# Antibody Fv variants against a bacterial tRNA-specific adenosine deaminase

Target, bacterial tRNA-specific adenosine deaminase: MRASWDEYFMQIAEIVKTRSTCLRRQVGAVIVKDNRIITTGYNGAPSGLKHCTELGGCERERLGVPSGQRHELCRALHAEQNAIIQAAKLGISTDGGTIYITLQPCVICSKMLINAGIKRIVHKGEYPDELSQKILAEAEIEITVMPD

Starting Fv, numbered sequentially along each chain: VH: EVQLQESGPSLVKPSQTLSLTCSVTGDSVSKGIWSWIRKFPGNKLEYMGYIDNDGNTEYHPSLKSRISITRDTSKNQYYLQLNSVTTEDTATYYCASFVPEVWGAGTTVTVSS VL: DIVLTQSPATLSVTPGDSVSLSCRASQSVEILLHWYQQKSHESPRLLIKYSYLRASGIPSRFSGSGSGTDFTLSINSVETEDFGMYFCQQNFGRIFTFGGGTKLEIK

Backbone model:
């Protein structure tokens, strides 16, 4: 049914992911409307700043921060955030769109996707955390988890 | 491995309908997105359109009034129909996977009286 | 439609030369730009997908680069089997389009 289109766009998100310069985890995202790509994004430092690969290390790793903690110490934006921001920069509406992400969205990104008007999230990885699942269900957003 | 092979006439008269068949082996037509591409004399390539796994189609705008892409999942085939052909439709026609990595061998169709 | 403009139209070289082929898009296609080789009487062969990824079985002398609107296919040390037509193709827009091609021929 939708699996061939979902496979196609997720493959593109996986390729976009390879552009990420994050030393801990690479993530790619693609926003689609009517089977047309609107924008893509990967996690990385804000435009014009050096990436972690250029600086020779991740600040969270230098400080010994456990995985999943102190995300404010990371200079990188998430792939979902960059895809939404790119659409805003280009003046393209994300309302009614589907986003393909190579990893489950965190709760912050889930809130942003709701307000961006995203109606469907297709992602790899694990199911979102419980709070993310709750707010996405309240917003009536369709979620599809694809196998790795 | 996926293989594609075109079949159909090599000569079609102007104003008639061109009909081609693509036979798919190594994958199911019902599970993929399949395309038709043609190459004109002079090495110009045109992506004509595709049919997706739901049977929905997307066509090049210049062809939309005359083109039809259909499939028969029981035969594992998909088809090109191009109505009201002219000599400008003379080309080599390829069936191909959607983002084409896999191409058929191609079939040359001449439109002539 | 997104127009892809390839240059030069013809490139005459001696085996062993290194060459670059250009493809320019009329609007951004991000990295959704692919390169194909077609020799006489053969089907097109995918060389580079998504701007820079070599397809399976493609020799390392072929490489691609670029994003947005400007893309390059490079062939380091051309071999006699490399002569033929080269096409770029985008699949960013709803309607996929090809460039007009570059003919690589022996000098």
């Amino acid at each position: 049914m939708r699996a061939s289109w979902d496979e196609y766009f997720m493959q593109i998100a996986e390729i976009v992911k390879t552009r990420s310069t994050c030393l801990r985890r690479q993530v790619g995202a693609v926003i689609v409307k009517d089977n047309r790509i609107i924008t893509t994004g990967y996690n990385g430092a804000p435009s014009g700043l050096k990436h972690c690969t250029e600086l020779g290390g991740c600040e969270r790793e230098r400080l010994g921060v456990p995985s999943g903690q102190r995300h404010e110490l990371c200079r990188a934006l998430h792939a979902e955030q960059n895809a939404i921001i790119q659409a805003a920069k280009l003046g393209i509406s994300t309302d009614g769109g589907t986003i393909y992400i190579t990893l489950q969205p965190c709760v912050i990104c889930s809130k942003m996707l709701i307000n961006a008007g995203i109606k469907r999230i297709v992602h790899k990885g694990e199911y979102p955390d419980e709070l993310s699942q709750k707010i996405l269900a309240e917003a009536e957003i369709e979620i599809t988890v694809m196998p790795d | 491995e996926v293989q594609l092979q075109e079949s159909g006439p090599s000569l079609v008269k102007p104003s008639q309908t061109l009909s081609l068949t693509c036979s798919v082996t190594g994958d199911s037509v019902s599970k993929g997105i399949w395309s038709w591409i043609r190459k004109f004399p002079g090495n110009k390539l045109e992506y004509m359109g595709y049919i997706d796994n739901d049977g929905n189609t997307e066509y090049h705008p210049s062809l939309k009034s005359r083109i039809s892409i259909t499939r028969d999942t029981s035969k594992n085939q998909y088809y090109l129909q191009l109505n009201s052909v002219t000599t400008e439709d003379t080309a080599t026609y390829y069936c191909a996977s959607f983002v084409p990595e896999v191409w058929g061998a191609g079939t040359t169709v001449t439109v002539s009286s | 439609d997104i127009v892809l403009t390839q240059s030069p139209a013809t490139l005459s070289v001696t085996p062993g030369d290194s060459v670059s082929l250009s493809c320019r898009a009329s609007q951004s296609v991000e990295i959704l730009l692919h390169w194909y080789q077609q020799k006489s009487h053969e089907s097109p062969r995918l060389l580079i997908k998504y701007s820079y990824l070599r397809a399976s079985g493609i020799p390392s002398r072929f490489s691609g680069s670029g994003s947005g609107t400007d893309f390059t296919l490079s062939i380091n040390s051309v071999e006699t089997e490399d002569f033929g037509m080269y096409f770029c193709q985008q699949n960013f827009g709803r309607i996929f389009t090809f460039g007009g091609g570059t003919k690589l021929e022996i000098k």

All structures and binding effects described here were computed, not measured.

## 1. Heavy-chain Y50W and light-chain N91E

Heavy-chain Y50 lay against target W5, and light-chain N91 hydrogen-bonded to target Y8. Replacing both gave a predicted gain, and this mutant became the parent sequence. W50 retained the W5 contact, while E91 kept the hydrogen bond and also pressed against Y8. The larger side chains may have covered these helical aromatics more fully.

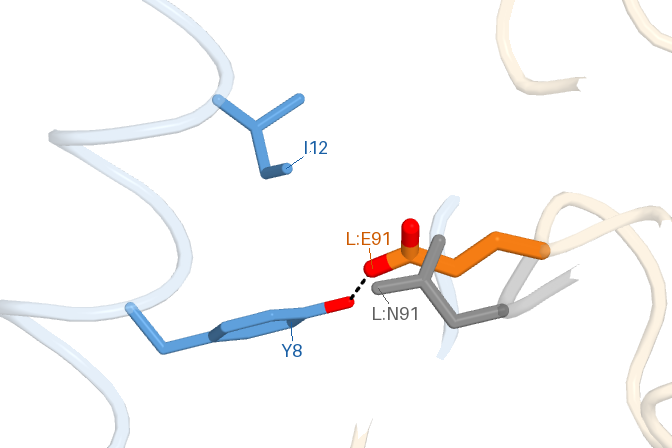
Light-chain N91E near target Y8 and I12, with the old side chain gray, the new one orange and target residues blue. Dashes in these pictures mark polar contacts in a single prediction; a bond that most other predictions lack is treated as absent in the text.

## 2. Light-chain I31Y/E91W

I31 contacted target V16 and R19, and E91 bonded to target Y8. Predicted binding was much weaker, so the parent sequence was kept. The mutant could not be placed reliably on the target. Either bulky ring might have crowded the helix.

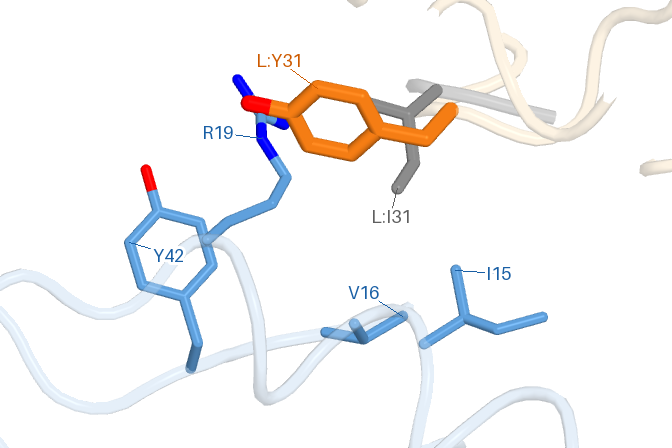
Light-chain I31Y, superimposed on the earlier pose, near target I15, V16 and R19.

## 3. Light-chain F92L/F96M

F92 rested on target strand residues I37 and I38, while F96 grazed target Y8 and R36. Computed binding went down, and the mutant was dropped. L92 reached only I37, M96 only brushed Y8, and light-chain R94 lost its backbone hydrogen bond to target R36. The loop probably fitted the strand less closely, though neither replacement was tested alone.

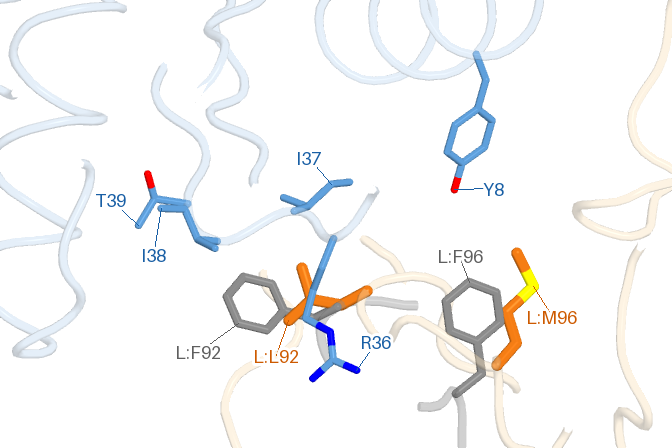
Light-chain F92L/F96M near target Y8, R36, I37 and I38.

## 4. Heavy-chain I33F/N53Q

I33 contacted target W5, and N53 lay just within reach of target A3 and S4. The pair was predicted to improve binding and was carried forward. F33 covered both S4 and W5, and Q53 settled against S4. Their added reach plausibly filled space at the start of the target helix.

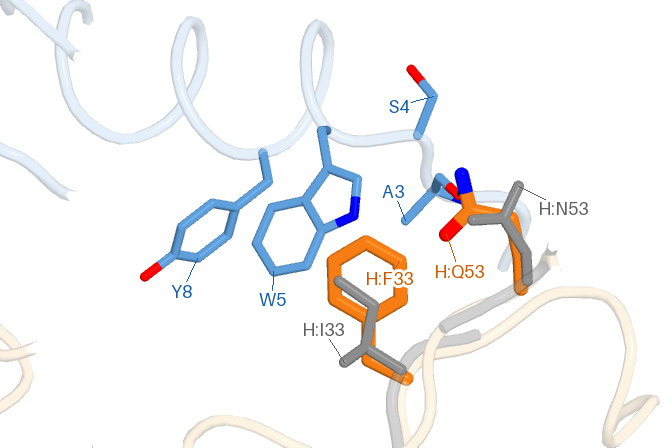
Heavy-chain I33F/N53Q near target A3, S4 and W5.

## 5. Light-chain Y52S/F96I

Y52 hydrogen-bonded to target T18, and F96 skimmed target Y8. A large predicted loss followed, leaving the parent sequence unchanged. Neither S52 nor I96 held a stable contact, suggesting that one or both were too short to replace a ring.

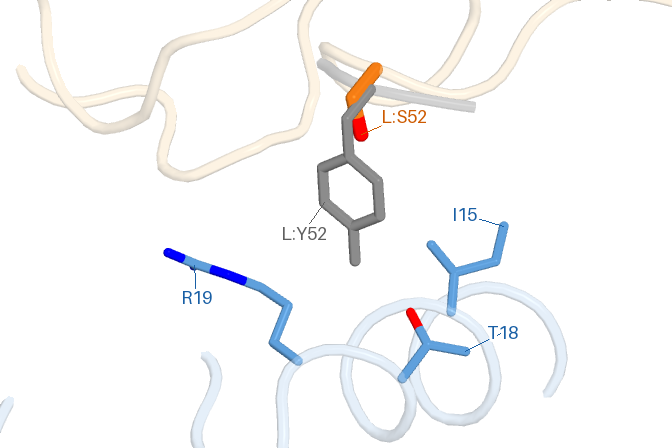
Light-chain Y52S near target I15, T18 and R19.

## 6. Heavy-chain G32D/E58D and light-chain Y52F/F92L

Heavy-chain G32 and E58 had no lasting contacts. Light-chain Y52 bonded to target T18, and F92 touched target I37. Predicted binding was stronger, and this mutant became the parent sequence.

D58 formed a salt bridge with target R36, and D32 grazed target A3. F52 exchanged the hydrogen bond for packing against target I15 and R19, while L92 reached both I37 and I38. Charge pairing and nonpolar packing may both have helped. Evidently, the hydroxyl at light-chain 52 was dispensable and leucine at 92 was tolerated in this combination.

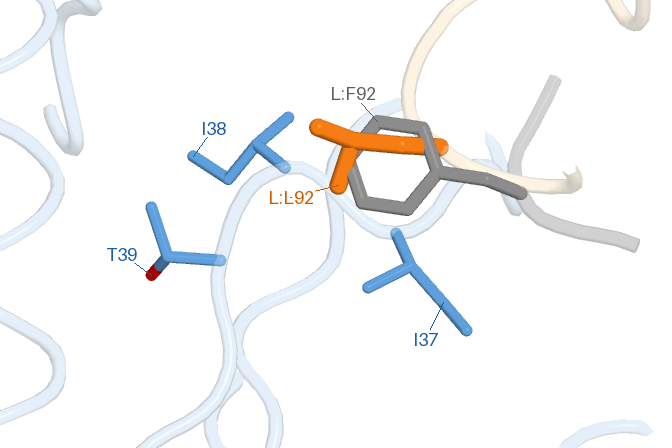
Light-chain F92L near target I37, I38 and T39.

## 7. Heavy-chain D54E and light-chain E30S

Heavy-chain D54 formed a salt bridge with target R2, and light-chain E30 hydrogen-bonded to target T40 and Q86. Computed binding was essentially unchanged, and the parent sequence was retained. E54 only brushed R2, and S30 kept T40 but lost Q86, so the missing interactions apparently contributed little.

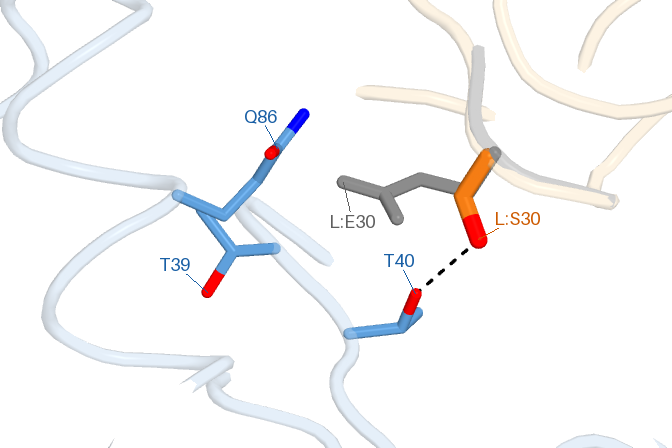
Light-chain E30S near target T39, T40 and Q86.

## 8. Heavy-chain F33I/W50Y

F33 spanned target A3, S4, W5 and Y8, while W50 contacted target W5, N35 and R36. Restoring the starting residues was predicted to impair binding, so F33 and W50 stayed. I33 touched only W5, and Y50 no longer reached N35. The smaller pair probably enclosed W5 and its surroundings less completely.

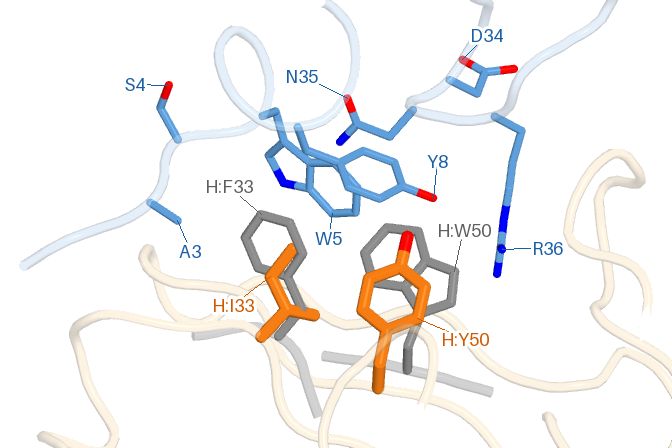
Heavy-chain F33I/W50Y near target A3, S4, W5, Y8, N35 and R36.

## 9. Light-chain I31M/L32M/L92D/R94Y

I31 contacted target I15, V16 and R19. On the target strand, L32 touched I37, L92 covered I37 and I38, and R94 made a backbone hydrogen bond to R36. Computed binding went down sharply, and the mutant was discarded.

M31 lost R19, M32 gained target I12, and D92 and Y94 made only glancing contacts. Placing a carboxylate beside two isoleucines was a plausible cost, although the four effects could not be separated.

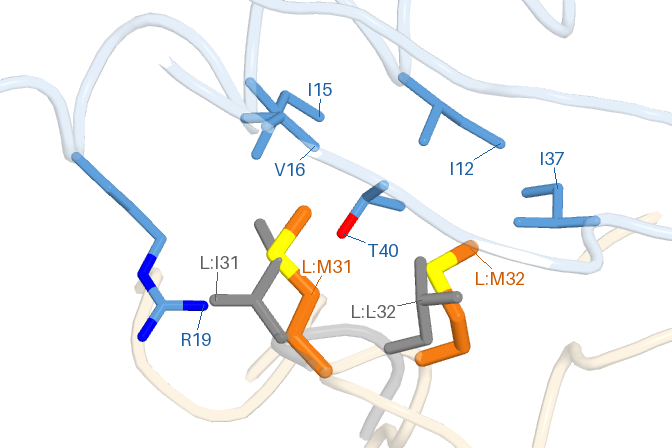
Light-chain I31M/L32M near target I12, I15, V16, R19 and I37.

## 10. Heavy-chain D52E/D58A and light-chain L32V/Y50F

Heavy-chain D52 hydrogen-bonded to target W5, and D58 paired with target R36. Light-chain L32 touched target I37, while Y50 bonded to target Y8 and lay against I12 and I15. The result was a large predicted loss, and the parent sequence stood.

E52 and V32 preserved their contacts, but A58 lost the salt bridge, and F50 kept its packing without the Y8 hydrogen bond. Removing these polar anchors was the likeliest cause.

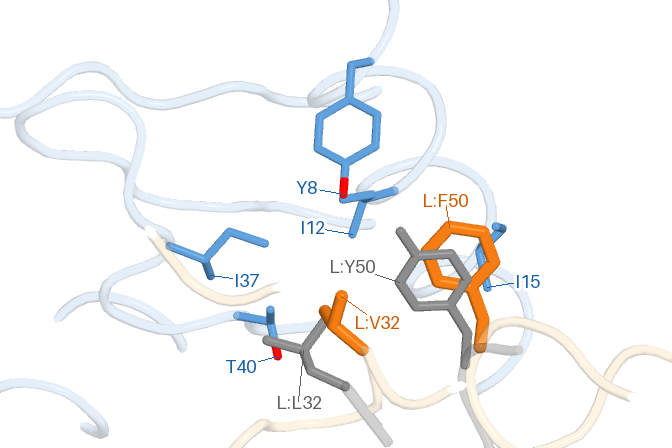
Light-chain L32V/Y50F near target Y8, I12, I15 and I37.

## 11. Heavy-chain F33Y/V99T

F33 covered target A3, S4, W5 and Y8, and V99 also rested on Y8. Predicted binding was weaker, and neither replacement was kept. Y33 hydrogen-bonded to the W5 backbone but packed against W5 alone, while T99 traded its Y8 packing for a hydrogen bond. Heavy-chain K31 and Q53 also lost their bonds to target A3. The new hydroxyls apparently did not repay the lost contacts.

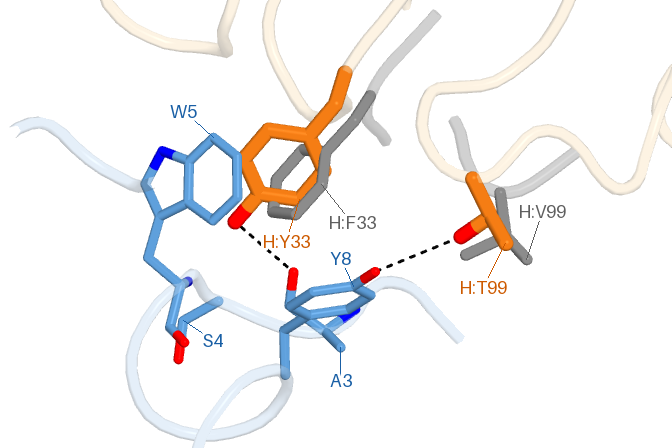
Heavy-chain F33Y/V99T near target A3, S4, W5 and Y8.

## 12. Heavy-chain D52V and light-chain F52N

Heavy-chain D52 bonded to target W5, and light-chain F52 lay across target I15 and R19. These replacements were predicted to impair binding and were set aside. V52 still touched W5 but could not hydrogen-bond to it, whereas N52 bonded to R19 and lost the ring's packing. As with serine, a small polar residue at light-chain 52 may have left the helix poorly covered.

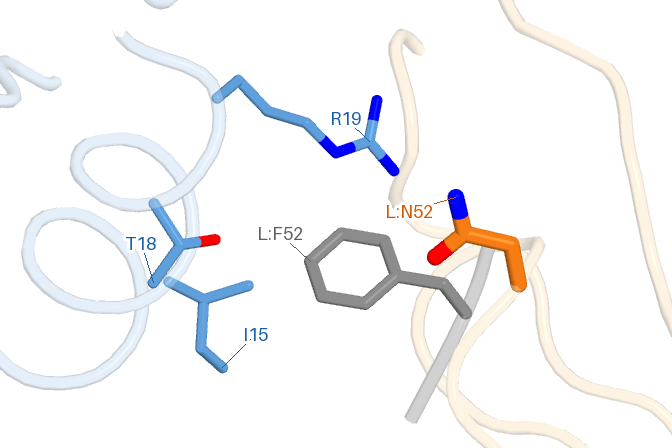
Light-chain F52N near target I15, T18 and R19.

## 13. Heavy-chain F98Y and light-chain R94N

Heavy-chain F98 contacted target W5 and Y8, and light-chain R94 made a backbone hydrogen bond to target R36. There was no clear predicted change, so the parent sequence remained. Both replacements kept those contacts, presumably because tyrosine preserved the ring and the backbone bond did not require arginine.

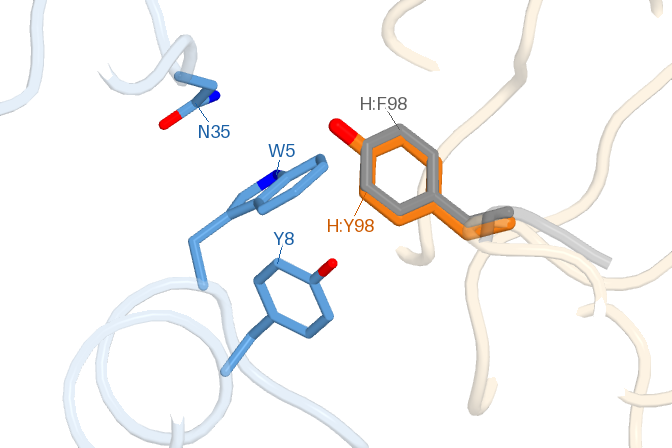
Heavy-chain F98Y near target W5, Y8 and N35.

## 14. Light-chain G93Y/F96E

G93 shared a backbone-to-backbone hydrogen bond with target I37, and F96 rested on target R36. Predicted binding was far weaker, and the mutant was not adopted. Neither new residue maintained contact, even though glutamate could in principle pair with R36. Tyrosine may have disrupted a close backbone approach that glycine allowed, or the loop may have needed the F96 ring.

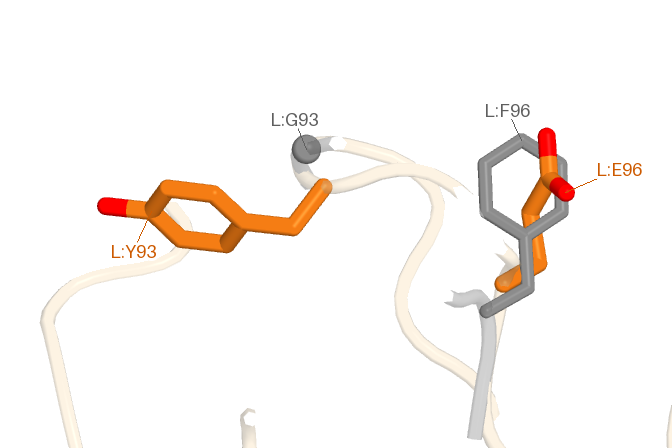
Light-chain G93Y/F96E, with the old binder superimposed on the new pose and no target residue close enough to draw.

## Final design and target preferences

Mutant 6 was best overall, with a confidently modelled interface and much stronger predicted binding than the starting Fv. It carried heavy-chain G32D/I33F/Y50W/N53Q/E58D and light-chain Y52F/N91E/F92L.

Final sequence: VH: EVQLQESGPSLVKPSQTLSLTCSVTGDSVSKDFWSWIRKFPGNKLEYMGWIDQDGNTDYHPSLKSRISITRDTSKNQYYLQLNSVTTEDTATYYCASFVPEVWGAGTTVTVSS VL: DIVLTQSPATLSVTPGDSVSLSCRASQSVEILLHWYQQKSHESPRLLIKYSFLRASGIPSRFSGSGSGTDFTLSINSVETEDFGMYFCQQELGRIFTFGGGTKLEIK

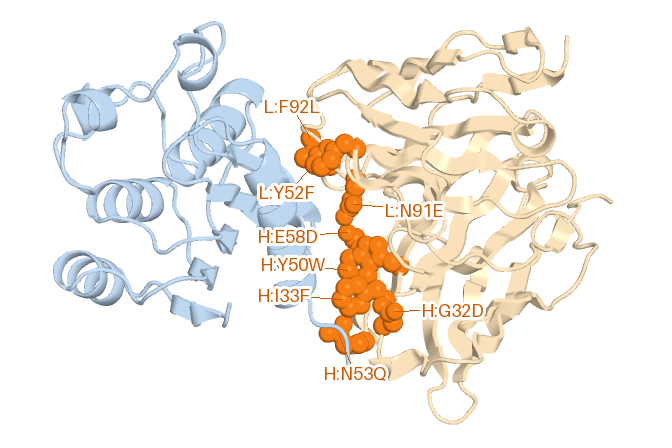
The final complex, with the target pale blue, the binder pale orange and side chains that differ from the start as orange spheres.

The predictions, all drawn from combined replacements, favored aromatics at heavy-chain 33, 50 and 98 around target W5, and nonpolar light-chain I31 and F52 along target I15 to R19. They also favored polar anchors: heavy-chain D52 to target W5, heavy-chain D58 to target R36, and light-chain Y50 and E91 to target Y8. Target strand residues R36 to I38 were best met by a hydrophobic residue at light-chain 92, glycine at 93 and phenylalanine at 96. Heavy-chain 54 and light-chain 30 and 94 appeared more tolerant.

The predictions argued against paired bulky rings at light-chain 31 and 91, small polar residues at light-chain 52, carboxylates at light-chain 92 or 96, and added hydroxyls at heavy-chain 33 and 99.